Side-chain swaps in an antibody Fv against a bacterial thioredoxin domain

The target was a bacterial thioredoxin domain-containing protein, and its sequence, possibly a single domain of the protein, was: MAFPVLDQFRFHHVLAETPGTALVMFTSEGCGSCGHWKRVLTEYQARHPDLAIFEVDAGHDLALAREFHVFHLPALFLFHNGQFHASVQSEAHLERLRAAIAHALAQPAQEAP

The site comprised the loop and helix around a Cys-Gly-Ser-Cys motif, together with a neighbouring helix and its flanking loops. The starting Fv was: VH: EVQLQQSGAELVKAGASVKLSCPASGLTLSDHVMHWVKQRPEQGLEWIGRIDPYDRETKFDPKFQGKATITADTSSNTAYLQLSSLTSEDTAVYYCARQADISMDYWGQGTTLTVSS VL: DIQMTQSSSSFSVSLGDRVTITCKATEDLLFFLAWYQQKPGSAPRLLISGVTKLQTGVPSRFSGSGSGKDYTLSITSLQTEDVATYYCQQNKKSPLTFGGGTKLEIK

Backbone model:
Amino acid sequence: MAFPVLDQFRFHHVLAETPGTALVMFTSEGCGSCGHWKRVLTEYQARHPDLAIFEVDAGHDLALAREFHVFHLPALFLFHNGQFHASVQSEAHLERLRAAIAHALAQPAQEAP
Amino acid sequence: EVQLQQSGAELVKAGASVKLSCPASGLTLSDHVMHWVKQRPEQGLEWIGRIDPYDRETKFDPKFQGKATITADTSSNTAYLQLSSLTSEDTAVYYCARQADISMDYWGQGTTLTVSS
Amino acid sequence: DIQMTQSSSSFSVSLGDRVTITCKATEDLLFFLAWYQQKPGSAPRLLISGVTKLQTGVPSRFSGSGSGKDYTLSITSLQTEDVATYYCQQNKKSPLTFGGGTKLEIK
């Protein structure tokens, strides 16, 4: 399963129009752990179908990668009700990811990059 | 503790094929993209291609399509490089390397391949 | 394909020198740039990932910098064990490509 890919021209518009919680994953062709992360996220979404998941190709969309100060991959960001909420750090495991998302949503929104 | 213990030197006749092995220890191969890199004597490094051993997806430099085949066996925790229709241009050291994040952070010691006429 | 150019193939250097090795790409690499060290008879060793991220066990006299298409590896106070060939490498697009290498030689 592939997630919808956002480029710099659609990113802000699509996310502003997305209700609820959205997770954005920056990936690239050269990212060694991104395949495993996609598998974990596919299973996660099956258990949490109200979470929107989007992908950004950091190797082709340098403007977005620069805007979000991406320096490692994958990079994970949460949006809530159309607004940037948080950067997420997690191991690629279902329970670790659930806990990280729950923790981030319990905090005030961070400043957008 | 992580080791990529590549197979030993090979001497092979032109026109034949060879399969080089890269058994891994201290890591689970299916968790990591594995690369193969060629280095001819007194030359620089050339990327051959890579495999994600979890789903066996591969990518190659176009120069090596048809020449190189990359496979992985997750049950033996081993990556392989097969080279076909060998010529003297294939004489080189061949490295396997694990990718972490966006870089190749762990390399095998290399396998020297010599192709004789 | 992204081409990587290291303008100097070799430098004659003295112990204690500050050495700067340059690497130019045909495209903006953002952070998709690594530096490797290779000594004769040995495999390459990752020194720096993501332009500036020094790897564990690499001496702090090594540093990386750059942006856009232009990148540098710097060594302050060169030591004898730093005599090696240095390669830059991009991991933005397939095929992955290396620079031609810059060899440091003690004069």

All structures and binding effects were computed and would need confirmation by experiment. Numbering is sequential along each chain; binder residues carry VH or VL, and unprefixed residues are the target's. Each trial modified the best design so far, called the baseline.

1. VH Q99N shortened a CDR-H3 residue that hydrogen-bonded to the Gly30 backbone and lay against Gly32, while VH S103A replaced one without steady target contact. The swaps made for a much better predicted binder and entered the baseline. VH Asn99 kept the glutamine's contacts, and the backbones of VH Val33 and VH Ala100 gained hydrogen bonds to Gly32 and Ser33, respectively. The shorter amide may have let the chains approach more closely, although neither swap was tested alone.

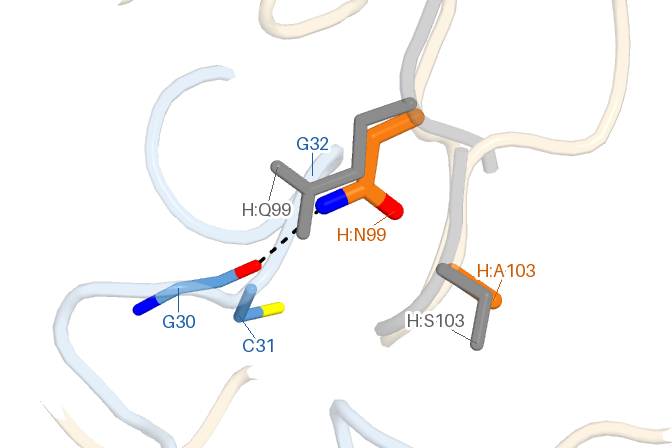
VH Q99N and S103A near Gly30, Cys31 and Gly32, with old side chains gray, new ones orange and target residues blue. Throughout, dashed lines are the polar contacts of just the one model drawn; the text counts only contacts that most of the models share.

2. VH N99E put an acid in place of the amide bonded to Gly30, and VL F31I removed a ring resting on Val70, Phe71 and Leu73. Following these swaps, the Fv was predicted to bind far more weakly. The pose shifted, VH Glu99 bonded to the Gly32 and Ser33 backbones instead, and the newly gained backbone bonds disappeared. VL Ile31 no longer reached Leu73, so both polar fit and hydrophobic coverage probably suffered.

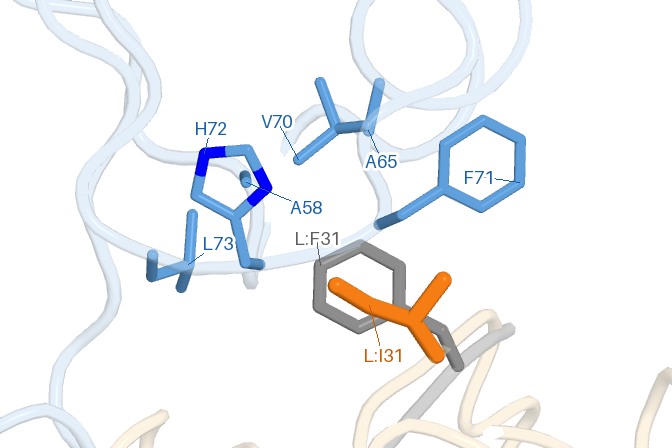
VL F31I beside Val70, Phe71 and Leu73.

3. VL F31V shrank the same ring, and VL G50M enlarged a residue that grazed Phe71. Introducing them gave much looser predicted binding. No reliable pose emerged, so contacts could not explain the result, although valine may have been too small for this hydrophobic patch.

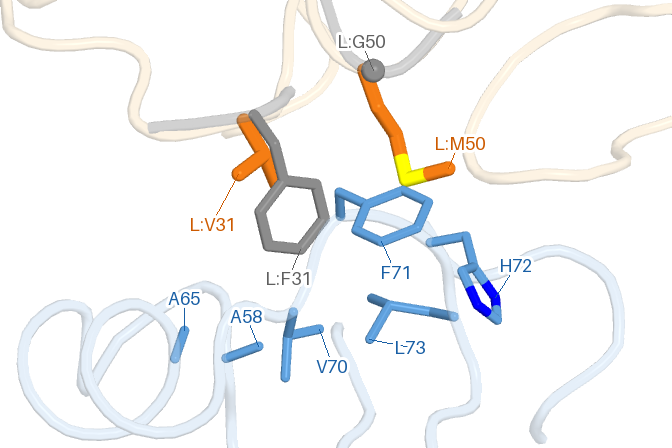
VL F31V and G50M, laid onto the baseline pose near Val70, Phe71 and Leu73.

4. VH N99Q restored the longer amide at Gly30 and Gly32, and VH I102T made a Leu73 contact more polar. Predicted engagement of the target waned sharply. Both residues kept their partners, but VH Val33 and VH Ala100 lost their backbone bonds. This suggested that those bonds depended on the shorter side chain at VH 99.

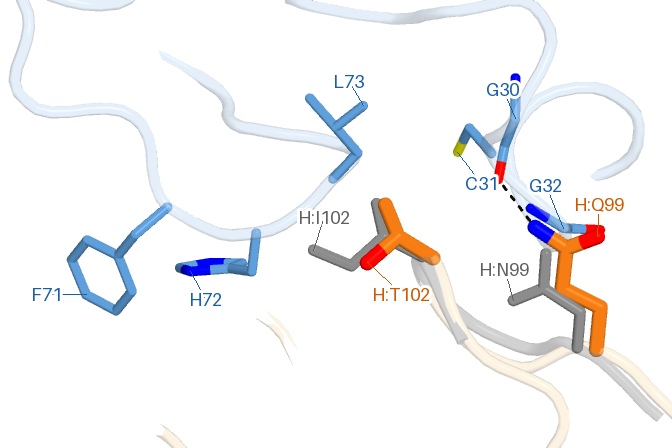
VH N99Q and I102T near Gly30, Gly32 and Leu73.

5. VL D28Y replaced a salt bridge partner of Arg66, VL L30W a leucine against Leu62 and Arg66, and VL S94Y a serine hydrogen-bonded to Glu29. In this mutant, predicted binding was greatly diminished. VL Tyr28 only brushed Leu62, whereas VL Trp30 additionally reached Phe71 and VL Tyr94 lay against Glu29. The added bulk may have fitted poorly, but the contacts singled out no cause.

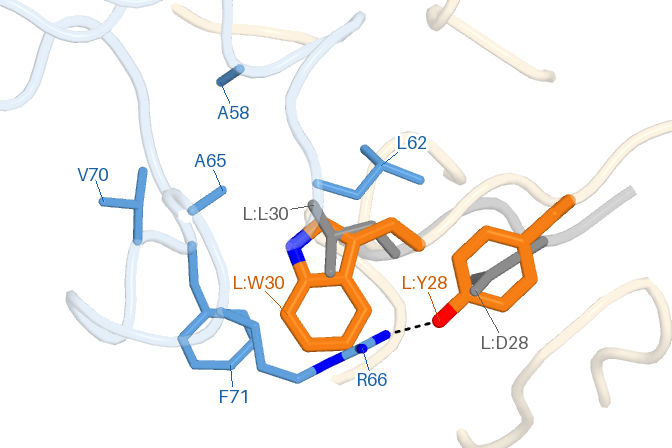
VL L30W and D28Y near Leu62, Arg66 and Phe71.

6. VH Y54V removed a ring lying against Gly35 and Arg39, and VL K92Y replaced a lysine that skimmed Glu29, Gly59 and Leu62. The variant underperformed the baseline in predicted binding. VH Val54 retained only Arg39, VL Tyr92 bonded to the Gly59 backbone, and VL Ser94 lost its side-chain bond to Glu29. An aromatic face may suit the flat guanidinium of Arg39 better than valine does, though either swap could have been responsible.

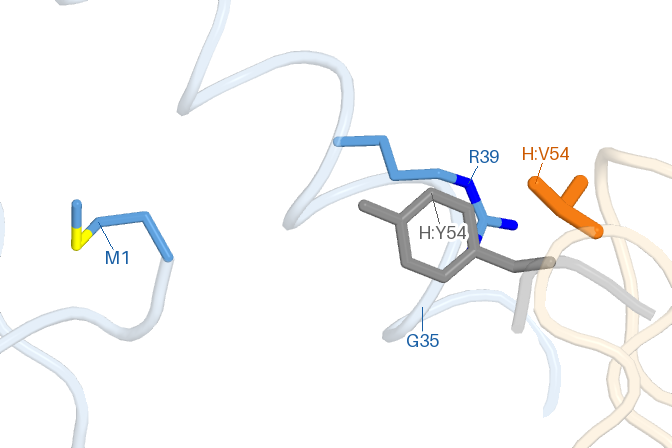
VH Y54V beside Gly35 and Arg39.

7. VH N99S shortened the residue bonded to Gly30, VL D28Q neutralised the partner of Arg66, and VL G50M added bulk near Phe71. Together they made for a far worse predicted binder. VL Gln28 hydrogen-bonded to Arg66 and VL Met50 met His72, but VH Ser99 lost the Gly30 bond and VH Asp101 lost His72 and Leu73. Serine was probably too short, and methionine may have displaced the aspartate.

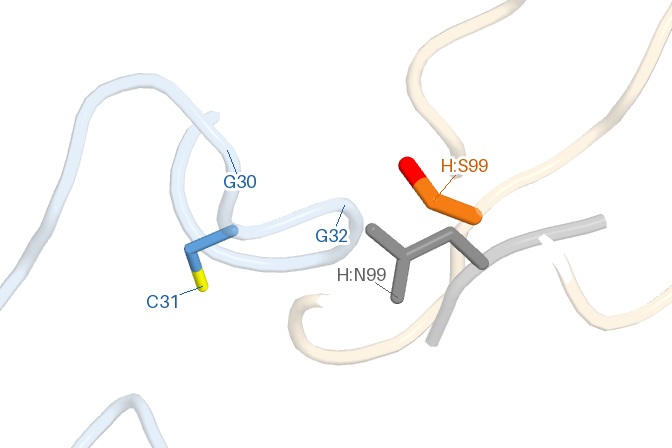
VH N99S near Gly30, Cys31 and Gly32.

8. VH D101E lengthened a residue that touched His72 and Leu73 and bonded to the Gly32 and Leu73 backbones. VL D28F and L30W placed rings where the old residues met Arg66 and, for the leucine, Leu62. Following these swaps, the Fv was expected to bind much more weakly. The rings made contact, VL Trp30 even bonding to the Val70 backbone, but VH Glu101 kept only its main-chain bond to Gly32. The Leu73 backbone seemed to require a carboxylate at aspartate's reach.

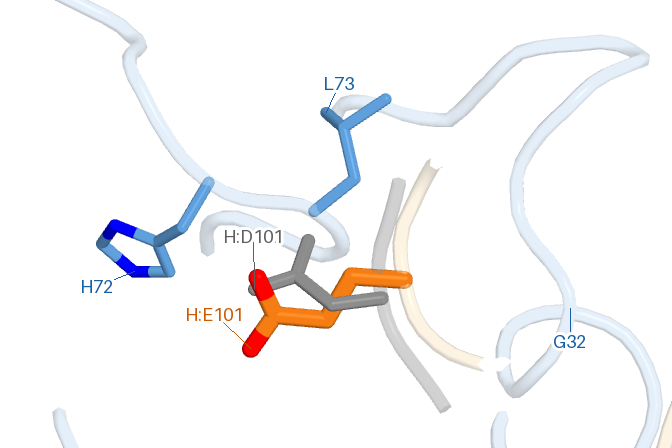
VH D101E near Gly32, His72 and Leu73.

9. VH D31R reversed the charge of a residue hydrogen-bonded to His36, and VL L30G removed the side chain against Leu62 and Arg66. Introducing them gave tighter predicted binding, and both were carried forward. VH Arg31 lay against His36 without the hydrogen bond, VL Gly30 made only glancing contact, and VL Phe32 gained Leu62. Removing the leucine may have let that ring settle, although the swaps' contributions were not separated.

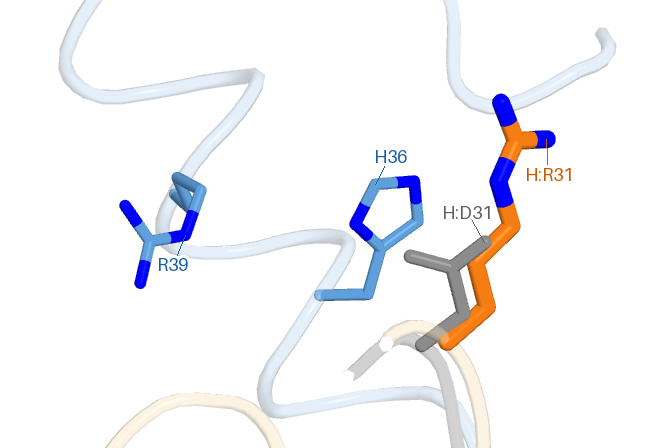
VH D31R beside His36 and Arg39.

10. VH H32Y replaced a residue that grazed Gly32 and Ser33, VH V33T one that rested on Gly32 and bonded to its backbone, and VL L96V one without steady contact. Predicted engagement intensified, and this variant became the baseline. VH Tyr32 lay against Ser33, and VH Thr33 kept the valine's contacts. VH Ala100 and VH Arg50 gained bonds to the Ser33 and Glu29 backbones, respectively, while VH Lys59 lost its salt bridge to Glu29. A closer fit around Ser33 plausibly contributed.

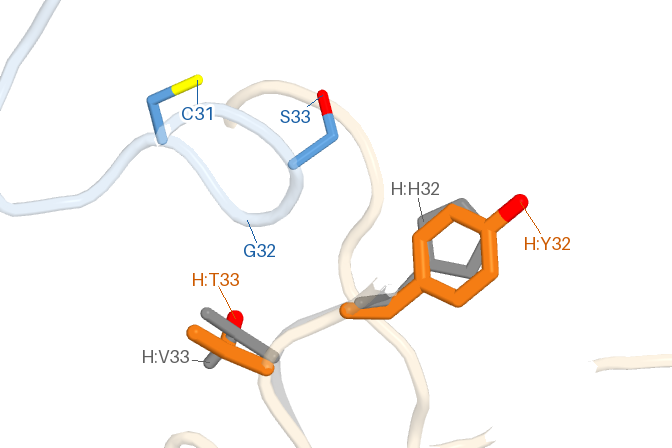
VH V33T and H32Y near Cys31, Gly32 and Ser33.

11. VH D101I removed the carboxylate bonded to Leu73, while VL L29V and K92P altered residues that touched Leu62, the former only lightly. This mutant's predicted binding was severely diminished, and it could not be placed with confidence. Contacts therefore offered no explanation, but an isoleucine side chain cannot accept a hydrogen bond, and proline may have strained CDR-L3.

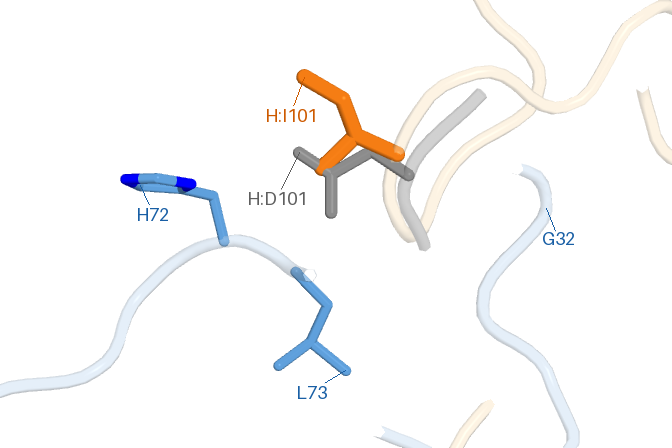
VH D101I, laid onto the baseline pose near Gly32, His72 and Leu73.

12. VH R31Y changed the residue against His36, and VH I102T again altered the one against Leu73. The variant's predicted binding paralleled the baseline, which was retained. Both contacts survived. The apparent tolerance of threonine pointed to VH N99Q as the main cause of the loss in trial 4.

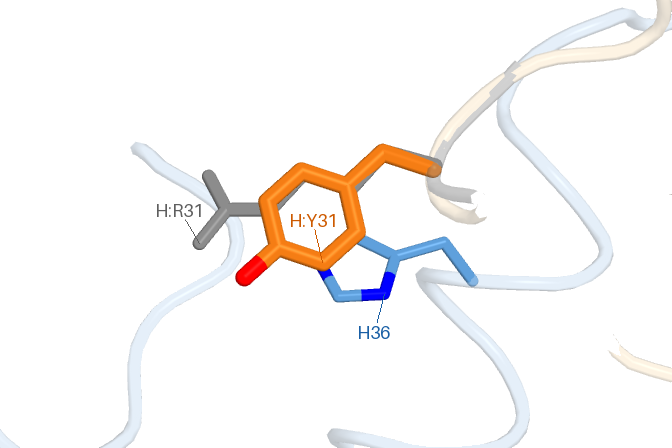
VH R31Y beside His36.

13. VH R50K changed a residue bonded to the Glu29 backbone, and VH Y54F removed the hydroxyl from the ring against Arg39. The swaps made for an essentially unchanged predicted binder and were not kept. VH Lys50 retained the bond, both it and VH Lys59 formed salt bridges with Glu29, and VH Phe54 still met Arg39. The hydroxyl seemed dispensable, and the extra charge pairing brought no evident benefit.

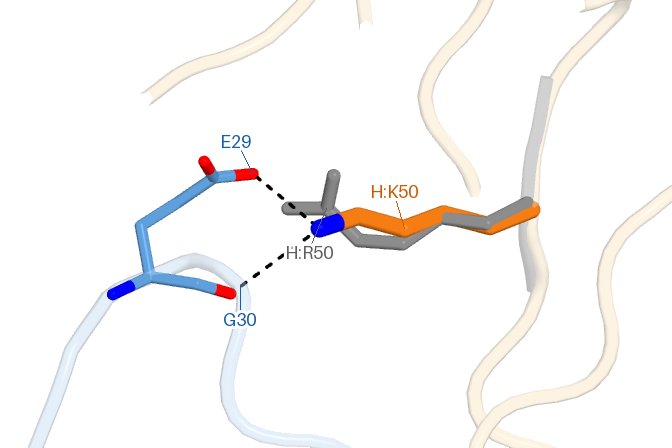
VH R50K near Glu29 and Gly30.

14. VH R31S shortened the residue against His36, and VL D28T replaced the aspartate that touched Leu62 and paired with Arg66. Following these swaps, the Fv was predicted to bind about as strongly as before, so the baseline stood. VH Ser31 still met His36, whereas VL Thr28 lost the salt bridge and scarcely reached Leu62. Loss of that bridge was thus unlikely to explain trials 5, 7 and 8.

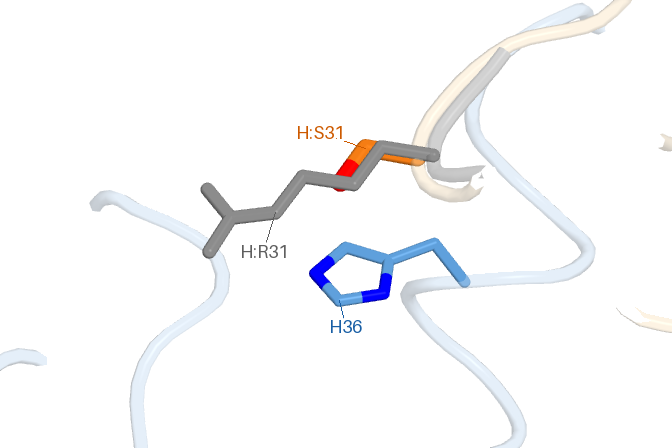
VH R31S beside His36.

15. VH R50N shortened the residue bonded to the Glu29 backbone, and VL K93R changed one that grazed Glu29. Introducing them left predicted binding roughly steady, and neither was adopted. VH Asn50 made no lasting contact, VL Arg93 remained peripheral, and VL Ser94 lost its side-chain bond to Glu29. These bonds probably contributed little, perhaps because water competed for them.

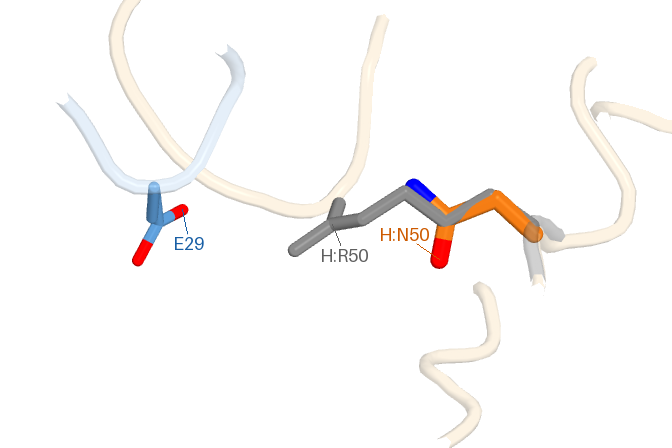
VH R50N near Glu29.

16. VH R31H changed the His36 contact, VH D101M replaced the aspartate bonded to Leu73, and VL G30E added an acid where glycine skimmed Leu62 and Arg66. Predicted engagement waned steeply. Without a trustworthy pose the cause remained uncertain, but every variant replacing VH Asp101 had fared badly, always alongside other swaps.

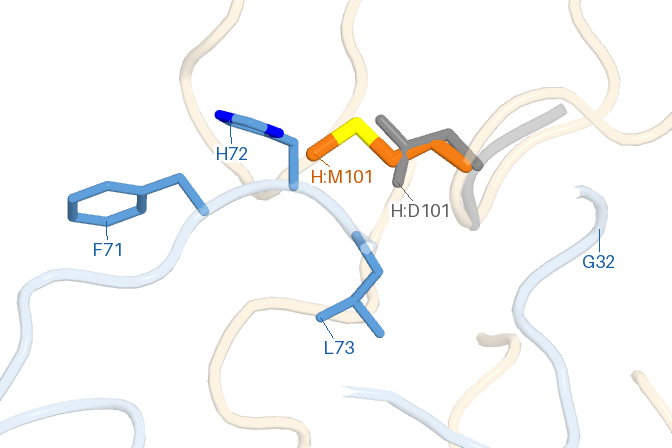
VH D101M, laid onto the baseline pose near Gly32, His72 and Leu73.

17. VH R31Y revisited the His36 contact, VH T33V restored valine against Gly32, and VL L29I altered a residue that brushed Leu62. This mutant's predicted binding was about preserved, leaving the baseline in place. The VH swaps kept their contacts and VL Ile29 had no steady partner, while VH Arg50 and the VL Ser94 side chain lost bonds to Glu29. The gain in trial 10 therefore probably owed little to VH Thr33.

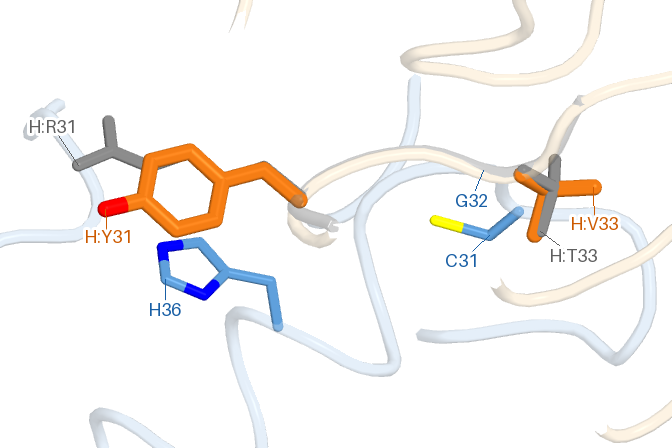
VH R31Y and T33V near Cys31, Gly32 and His36.

The best design was that of trial 10, carrying VH D31R, H32Y, V33T, Q99N and S103A with VL L30G and L96V. It had a confidently modelled interface and was predicted to bind far better than the starting Fv. Its sequence was: VH: EVQLQQSGAELVKAGASVKLSCPASGLTLSRYTMHWVKQRPEQGLEWIGRIDPYDRETKFDPKFQGKATITADTSSNTAYLQLSSLTSEDTAVYYCARNADIAMDYWGQGTTLTVSS VL: DIQMTQSSSSFSVSLGDRVTITCKATEDLGFFLAWYQQKPGSAPRLLISGVTKLQTGVPSRFSGSGSGKDYTLSITSLQTEDVATYYCQQNKKSPVTFGGGTKLEIK

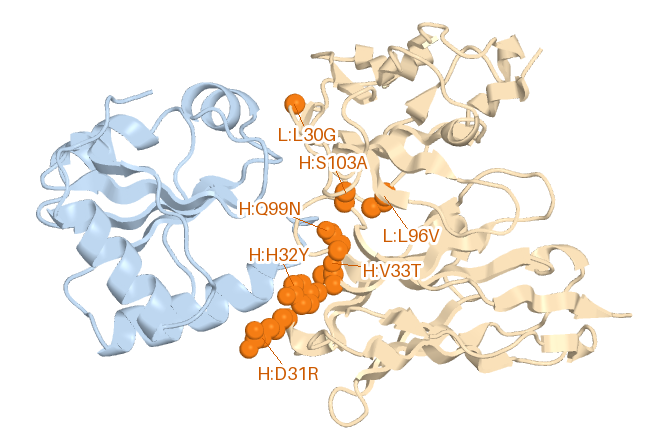
The final complex, with the target pale blue, the binder pale orange and side chains differing from the start as orange spheres.

Overall, the predictions favoured short polar side chains fitted to the target's exposed backbone. VH Asn99 bonded to Gly30 and VH Asp101 to Leu73, while main-chain bonds from VH 33, 100 and 101 held Gly32 and Ser33. They also favoured aromatic rings, with VL Phe31 over Val70, Phe71 and Leu73, VL Phe32 by Leu62 and Leu73, VH Tyr32 at Ser33, and tyrosine or phenylalanine at VH 54 against Arg39. VH 31 and 50 were permissive, and salt bridges to Glu29 and Arg66 appeared optional. Although the evidence came from combined swaps, the predictions argued against changing side-chain length at VH 99 or 101, removing the latter's carboxylate, shrinking VL Phe31, or adding bulk at VL 30 and 50.